Researcher: How does a small helical binder grip a surface where oily side chains lie among long, positively charged ones? That is the problem at this site on a DUF86 domain-containing protein from Pseudomonadota. The binder has 75 residues.

The target, possibly one domain of the full protein, is: MDHQALINAFDQVDEQIIDLERILNERKSLPLLATVAHAMALTKQLIIAYIVDVGVKEIPSVDSDLLDVFKALVKSDPSWNTIRDNCRELVYYHNCITMERLDALPDNPEKMAVRTLRHLYLFMKTRCMREERLEMA

The starting binder is: MKKRKRLSKEERKEAIKTAVKRLKRFYREYKAVSSNPEQIEKFKQELKLALEIYFKKYGFSDEELEREVEKLLKL

Co-folded model of the target and the binder:
């Protein structure tokens, strides 16, 4: 089975995470709402790429909410519930920002969003390696 | 892996060492971004399973797997 689209998605997201991490190391902060939205979009990209690679017929739209995309992932394999709280964390940050509840956010929420995205990336990549969809070496 | 590779014994050992080194790095990176002990433990299990599949694919001994898993889990 050809996994090239999955490989490309993970490589592309990794490049963007590295760039975000570099900016955080060199600067005070990233723009809050844009960074959280970006982290959510990259998470959806990974999940959808996985769902497509597995070959499930019901593929969520990229325009769907992150939690709806995540529900499709869990529906095919409930073991993905391990990363549910990480997905909920990103949605929580986004909701707090859009509802003007900045007092409910942790310190440096843009940094936390990037950290959560790196977490999701590593977990999903390791699962894809276990499933022999990505190369281990 | 899309095509079968015919690797020498020495090439297989080197490939496994590279894979283990990469997974040890992943474990360290994961711990740096996670504070949830349950998630860290689940991630360790995923790494162990990935190594088992890799070792099975290349036919290396259970003893070598146990040693490398112990090194990984010790981090």
């Amino acid at each position: 089975m050809d996994h090239q689209a999955l490989i490309n998605a993970f490589d592309q997201v990794d490049e963007q995470i590295i760039d975000l991490e570099r900016i955080l190391n060199e600067r005070k902060s990233l723009p809050l709402l844009a960074t959280v939205a970006h982290a959510m979009a990259l998470t959806k990209q990974l999940i959808i790429a996985y769902i497509v690679d597995v070959g499930v017929k019901e593929i969520p739209s990229v325009d769907s909410d992150l939690l709806d995309v995540f529900k499709a992932l869990v529906k095919s394999d409930p073991s993905w519930n391990t990363i549910r709280d990480n997905c909920r964390e990103l949605v929580y940050y986004h909701n707090c920002i859009t509802m003007e509840r900045l007092d409910a956010l942790p310190d440096n929420p843009e940094k936390m969003a990037v950290r959560t995205l790196r977490h999701l990336y590593l977990f999903m990549k390791t699962r894809c390696m276990r499933e022999e969809r990505l190369e281990m070496a | 892996m899309k095509k079968r590779k015919r690797l020498s014994k020495e090439e297989r050992k080197e490939a496994i060492k590279t894979a283990v080194k990469r997974l040890k790095r992943f474990y360290r990176e994961y711990k740096a971004v996670s504070s949830n002990p349950e998630q860290i433990e689940k991630f360790k299990q995923e790494l162990k399973l990935a190594l088992e599949i890799y070792f099975k694919k290349y036919g290396f001994s259970d003893e070598e797997l146990e040693r490398e898993v112990e090194k990984l889990l010790k981090l």

Modeller: The binder lays two helices against a mostly helical patch. Its first helix reaches from target Arg115 and His119, past Leu122 and Met129, to a loop bearing Met136. Its second covers target Phe123, Thr126, Arg127 and Arg130. However believable they seem, all the structures and binding effects here are computed, not measured. Each mutant is made from the incumbent, the best design so far, and compared with it.

Researcher: What does Lys2Pro do to the binder?

Modeller: Predicted binding is essentially unchanged, so the starting design remains the incumbent. Position 2 lies in a loop at the start of the chain, where neither side chain keeps in contact with the target. Binder Gln39 loses its hydrogen bond to target His119, at no evident cost.

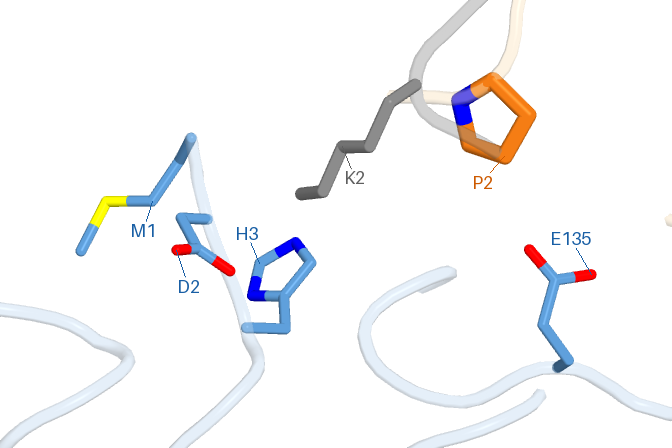
Lys2Pro, with the old side chain in gray, the new one in orange, and target Met1, Asp2, His3 and Glu135 in blue. Each close-up shows one of several predicted models, with close polar atoms joined by dashes; the discussion ignores those that don't recur across predictions.

Researcher: And Phe43Tyr, in the second helix?

Modeller: It is predicted to strengthen binding and is carried forward. Tyrosine keeps the phenylalanine's packing against target Leu122, Phe123 and Thr126, and adds a hydrogen bond to Thr126. The likely benefit is that one side chain now satisfies both the oily and the polar parts of this patch. The Gln39 bond to target His119 disappears here too.

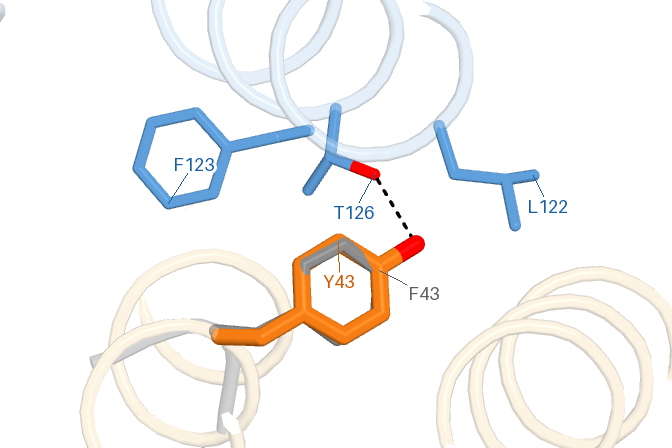
Phe43Tyr beside target Leu122, Phe123 and Thr126.

Researcher: What about Arg22His, in the first helix?

Modeller: The predicted effect is about neutral, and the incumbent stays. Arg22 rests on target Met136 and Ala137 and hydrogen-bonds to the Met136 backbone, though it lies near the like charge of Lys125. The mutant docks differently: His22 meets target Ala41, Lys44 and Val62, with hydrogen bonds to Lys44 and the Val62 backbone. The tie therefore doesn't show that histidine can do the arginine's job.

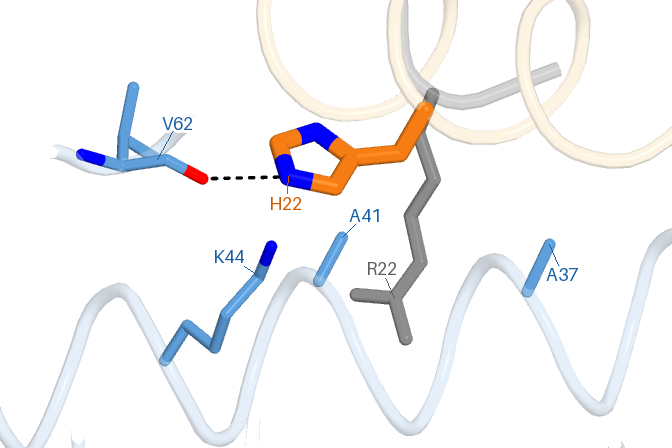
Arg22His, with the old binder laid onto the new pose, near target Ala37, Ala41, Lys44 and Val62.

Researcher: How does Ala50Arg fare?

Modeller: It brings a large predicted loss. Ala50, in the second helix, sits against target Arg130, whereas the mutant has no reliable placement on the target. Crowding and repulsion between the arginines are plausible, but there are no dependable new contacts to confirm either.

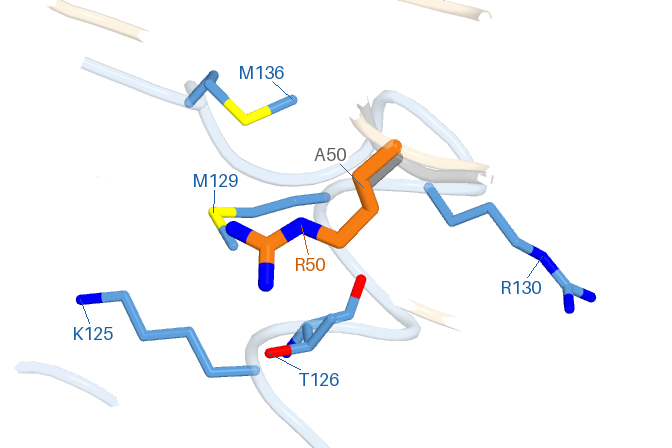
Ala50Arg laid onto the earlier design's pose, with target Lys125, Thr126, Met129, Arg130 and Met136.

Researcher: What happens with Ser35Trp, in the loop between the helices?

Modeller: That mutant is predicted to bind more weakly. Serine only grazes target Arg115, while tryptophan lies against it. Aromatic rings often pair well with arginine, so the contacts don't explain the loss. An added contact need not be an improvement.

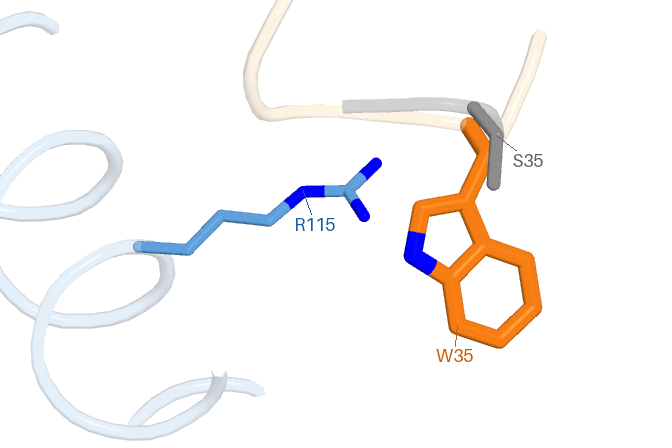
Ser35Trp next to target Arg115.

Researcher: What is predicted for Tyr43Leu?

Modeller: The predicted effect is strongly negative. The tyrosine's contacts with target Leu122, Phe123 and Thr126 give way to a complex too uncertain to interpret. Phenylalanine supports docking here without a hydroxyl, so the broad aromatic ring is probably what leucine fails to replace.

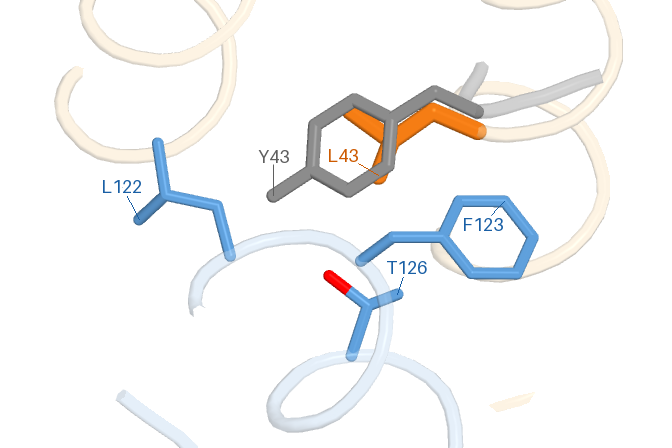
Tyr43Leu with target Leu122, Phe123 and Thr126.

Researcher: And Ala50Ser?

Modeller: It is predicted to weaken binding sharply. Where alanine nestles against target Arg130, serine leaves the binder without a convincing pose. Serine is small and uncharged, so bulk and repulsion can't account for both failures at this position. I infer that it needs a compact, nonpolar residue, perhaps helped by alanine's preference for helices.

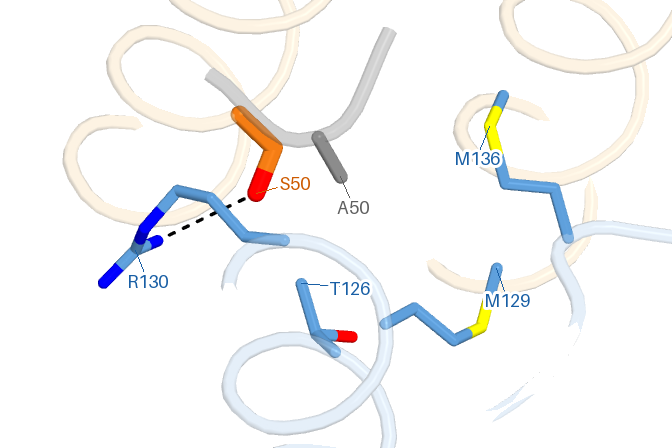
Ala50Ser among target Thr126, Met129, Arg130 and Met136.

Researcher: What does Leu47Tyr give?

Modeller: A large predicted loss. Leu47, a turn along the second helix from Tyr43, presses on target Thr126. With tyrosine there, no trustworthy arrangement emerges. The longer, rigid side chain may not fit the space that leucine fills.

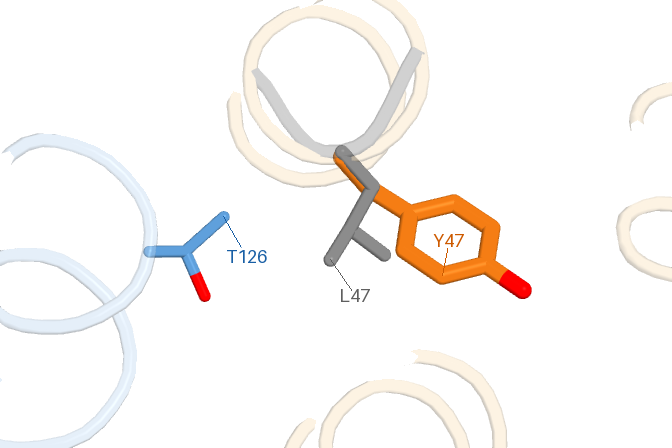
Leu47Tyr beside target Thr126.

Researcher: How about Leu51Val, further along that helix?

Modeller: This mutant is predicted to bind much more weakly. Both side chains merely brush target Met136, so direct contact explains little. Elsewhere, binder Phe26 and Arg22 both draw away from target Lys125. Valine is shorter and less suited to helices, so it may disturb how the binder's own helices fit together.

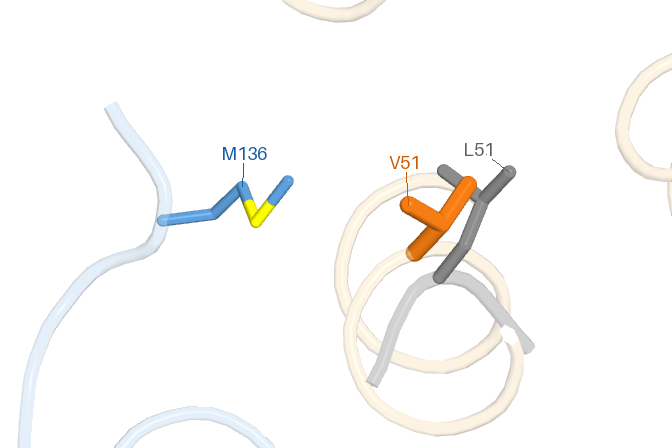
Leu51Val near target Met136.

Researcher: What comes of Ser34Thr+Ile53Arg?

Modeller: The pair is predicted to strengthen binding, and both edits enter the incumbent. In the connecting loop, Ser34 hardly reaches target Arg115 and His119, whereas Thr34 settles against His119. In the second helix, Arg53 keeps the isoleucine's contacts with target Arg130 and Glu132 and adds a salt bridge to Glu132. Binder Glu46 also gains contact with target Thr126. Closer packing and charge pairing could each help, but arriving together, neither edit can take the credit.

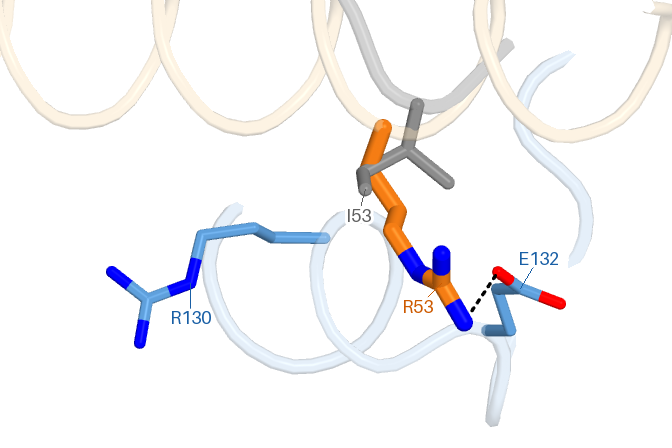
Ile53Arg with target Arg130 and Glu132.

Researcher: What is the effect of Phe26Ile, in the first helix?

Modeller: It is predicted to weaken binding. Phenylalanine spans target Leu122, Lys125 and Met129, but isoleucine reaches only Met129. Binder Tyr43 also slips off target Leu122, and Glu46 packs less against Arg130. New contacts, from binder Arg22 to target Met129 and a hydrogen bond from Thr34 to target His119, don't compensate. The ring's reach seems to matter more than oiliness alone.

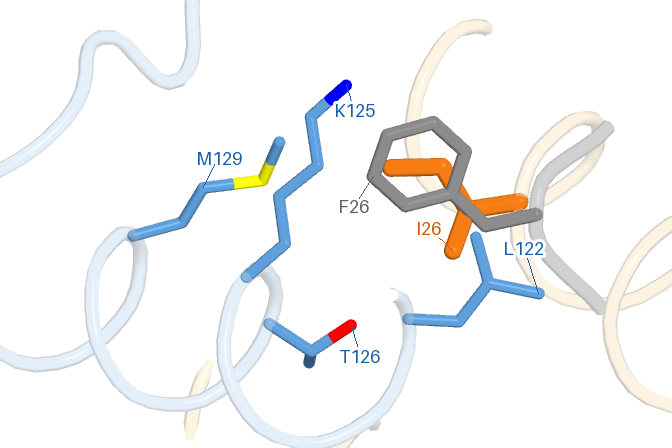
Phe26Ile facing target Leu122, Lys125, Thr126 and Met129.

Researcher: What does Tyr43Leu do now that the incumbent carries Thr34 and Arg53?

Modeller: Again the predicted effect is strongly negative. The ring that covers target Leu122, Phe123 and Thr126 is gone, along with its hydrogen bond, and the docking becomes uncertain. The newer edits apparently cannot stand in for it.

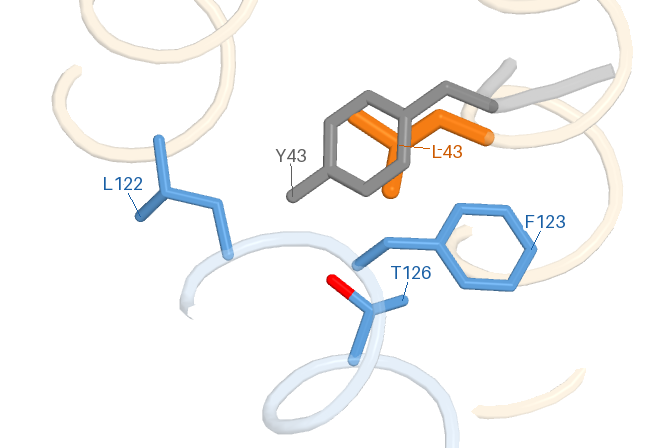
Tyr43Leu beside target Leu122, Phe123 and Thr126.

Researcher: And Arg53Tyr?

Modeller: It is predicted to weaken binding greatly. Tyrosine still touches target Arg130 and Glu132, but a hydrogen bond replaces the salt bridge to Glu132. Binder Lys57 takes up that charge pairing, and Tyr54 gains contact with target Met129 and a hydrogen bond to its backbone. Meanwhile binder Glu46 loses its bridge to target Arg127 and its packing on Arg130, and Leu47 leaves target Thr126. Since uncharged isoleucine is workable at 53, the damage may owe more to this rearrangement than to the missing charge.

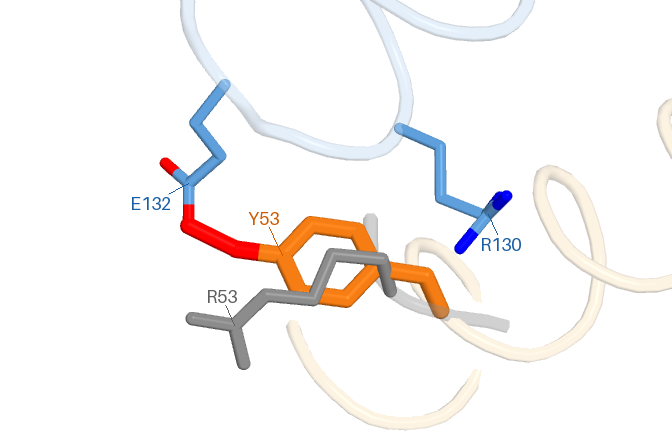
Arg53Tyr with target Arg130 and Glu132.

Researcher: How does Glu46Gly turn out?

Modeller: It gives a large predicted loss. From the middle of the second helix, Glu46 forms salt bridges with target Arg127 and Arg130 and also lies against Phe123 and Thr126. Glycine scarcely touches Thr126 and Arg130. Other contacts shuffle, with binder Phe26 leaving target Leu122 and Tyr30 reaching target Phe123. The arginines lose their negative partner, and glycine may also loosen the helix.

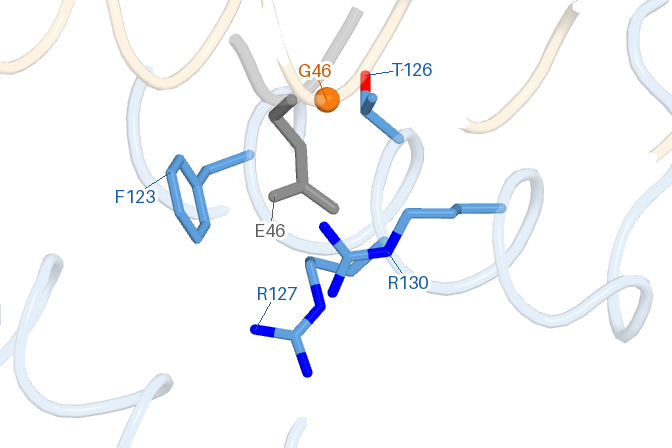
Glu46Gly opposite target Phe123, Thr126, Arg127 and Arg130.

Researcher: What about Glu29Gln, in the first helix?

Modeller: That mutant is predicted to bind more tightly and becomes the incumbent. Either side chain only skims target Leu122. Binder Thr34 gains a hydrogen bond to target His119, while Thr18 loses touch with target Ala137. A neutral amide may be easier to accommodate near leucine than a charge, but the contacts offer no clear explanation.

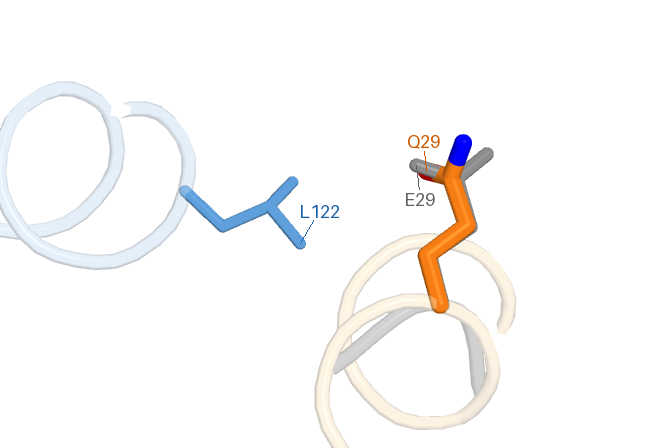
Glu29Gln near target Leu122.

Researcher: And its neighbor, with Tyr30Phe?

Modeller: The predicted effect is positive, and the edit is kept. Phenylalanine preserves the packing on target His119 and Leu122 while giving up the tyrosine's hydrogen bond to His119. Binder Thr18 regains target Ala137, and Gln39 loses a hydrogen bond to target Asn86. With Thr34 already bonding to the histidine, the hydroxyl may not repay the cost of shedding its water.

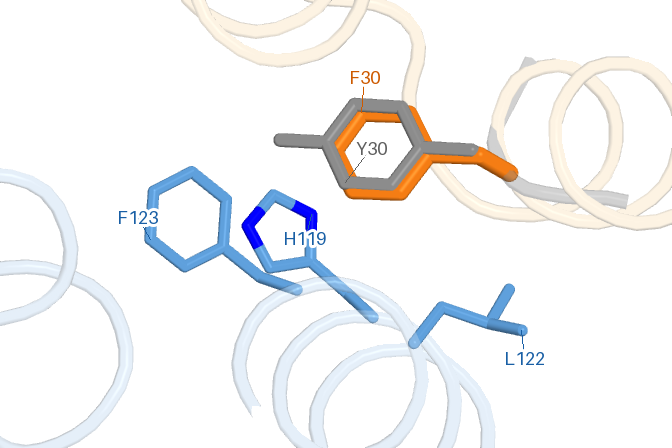
Tyr30Phe with target His119, Leu122 and Phe123.

Researcher: What does Arg22His do in this incumbent?

Modeller: Here it is predicted to weaken binding severely, so arginine stays. Arg22 holds target Met136 and Ala137 through packing and a hydrogen bond to the Met136 backbone; the histidine mutant finds no dependable pose. In neither background does histidine clearly preserve the original docking, which suggests that it is too short to hold this loop.

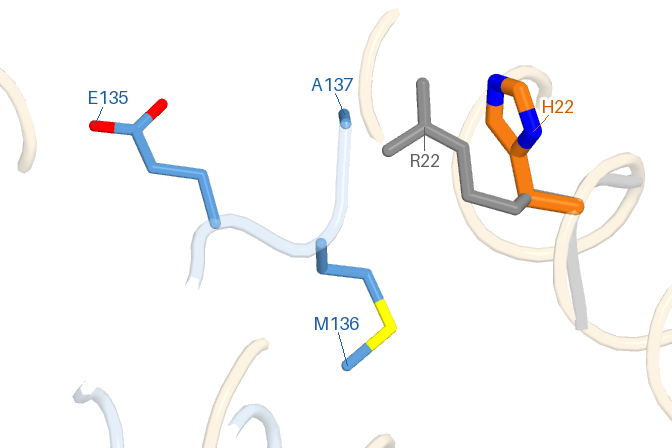
Arg22His laid onto the earlier design's pose, with target Glu135, Met136 and Ala137.

Researcher: Which design is best overall?

Modeller: The one carrying Glu29Gln+Tyr30Phe+Ser34Thr+Phe43Tyr+Ile53Arg. It shows a large predicted gain over the start, and its interface is modelled with confidence.

Its sequence is: MKKRKRLSKEERKEAIKTAVKRLKRFYRQFKAVTSNPEQIEKYKQELKLALERYFKKYGFSDEELEREVEKLLKL

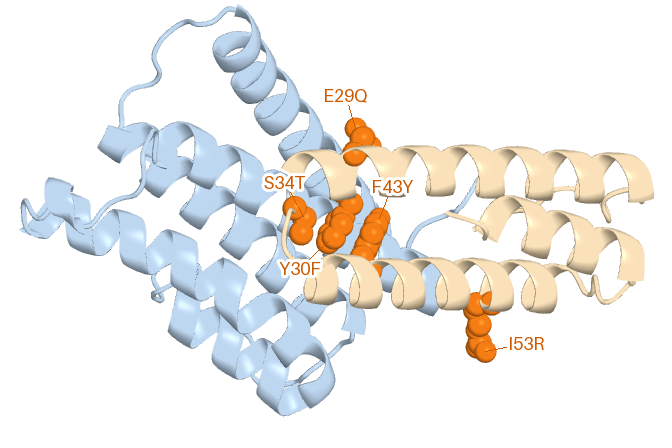
The whole final complex, with the target in pale blue, the binder in pale orange and the side chains that differ from the start as orange spheres.

Researcher: So what does this target want from a binder?

Modeller: The predictions favor aromatic rings at binder positions 26, 30 and 43, gathered around target Leu122. A hydroxyl helps at 43, where it bonds to target Thr126, while the plain ring does better at 30, beside target His119. They favor Glu46 facing target Arg127 and Arg130, and the long Arg22 reaching the target's Met136 loop. Along the second helix, they favor keeping Leu47, Ala50 and Leu51. Neutral Gln29 helps, and so do Thr34 and Arg53 as a pair, meeting target His119 and Glu132.

They argue against swapping the rings at 26 and 43 for branched aliphatic side chains, stripping the side chain from 46, putting charge or polarity at 50, shortening 22 or 51, and placing bulky aromatics at 35, 47 or 53.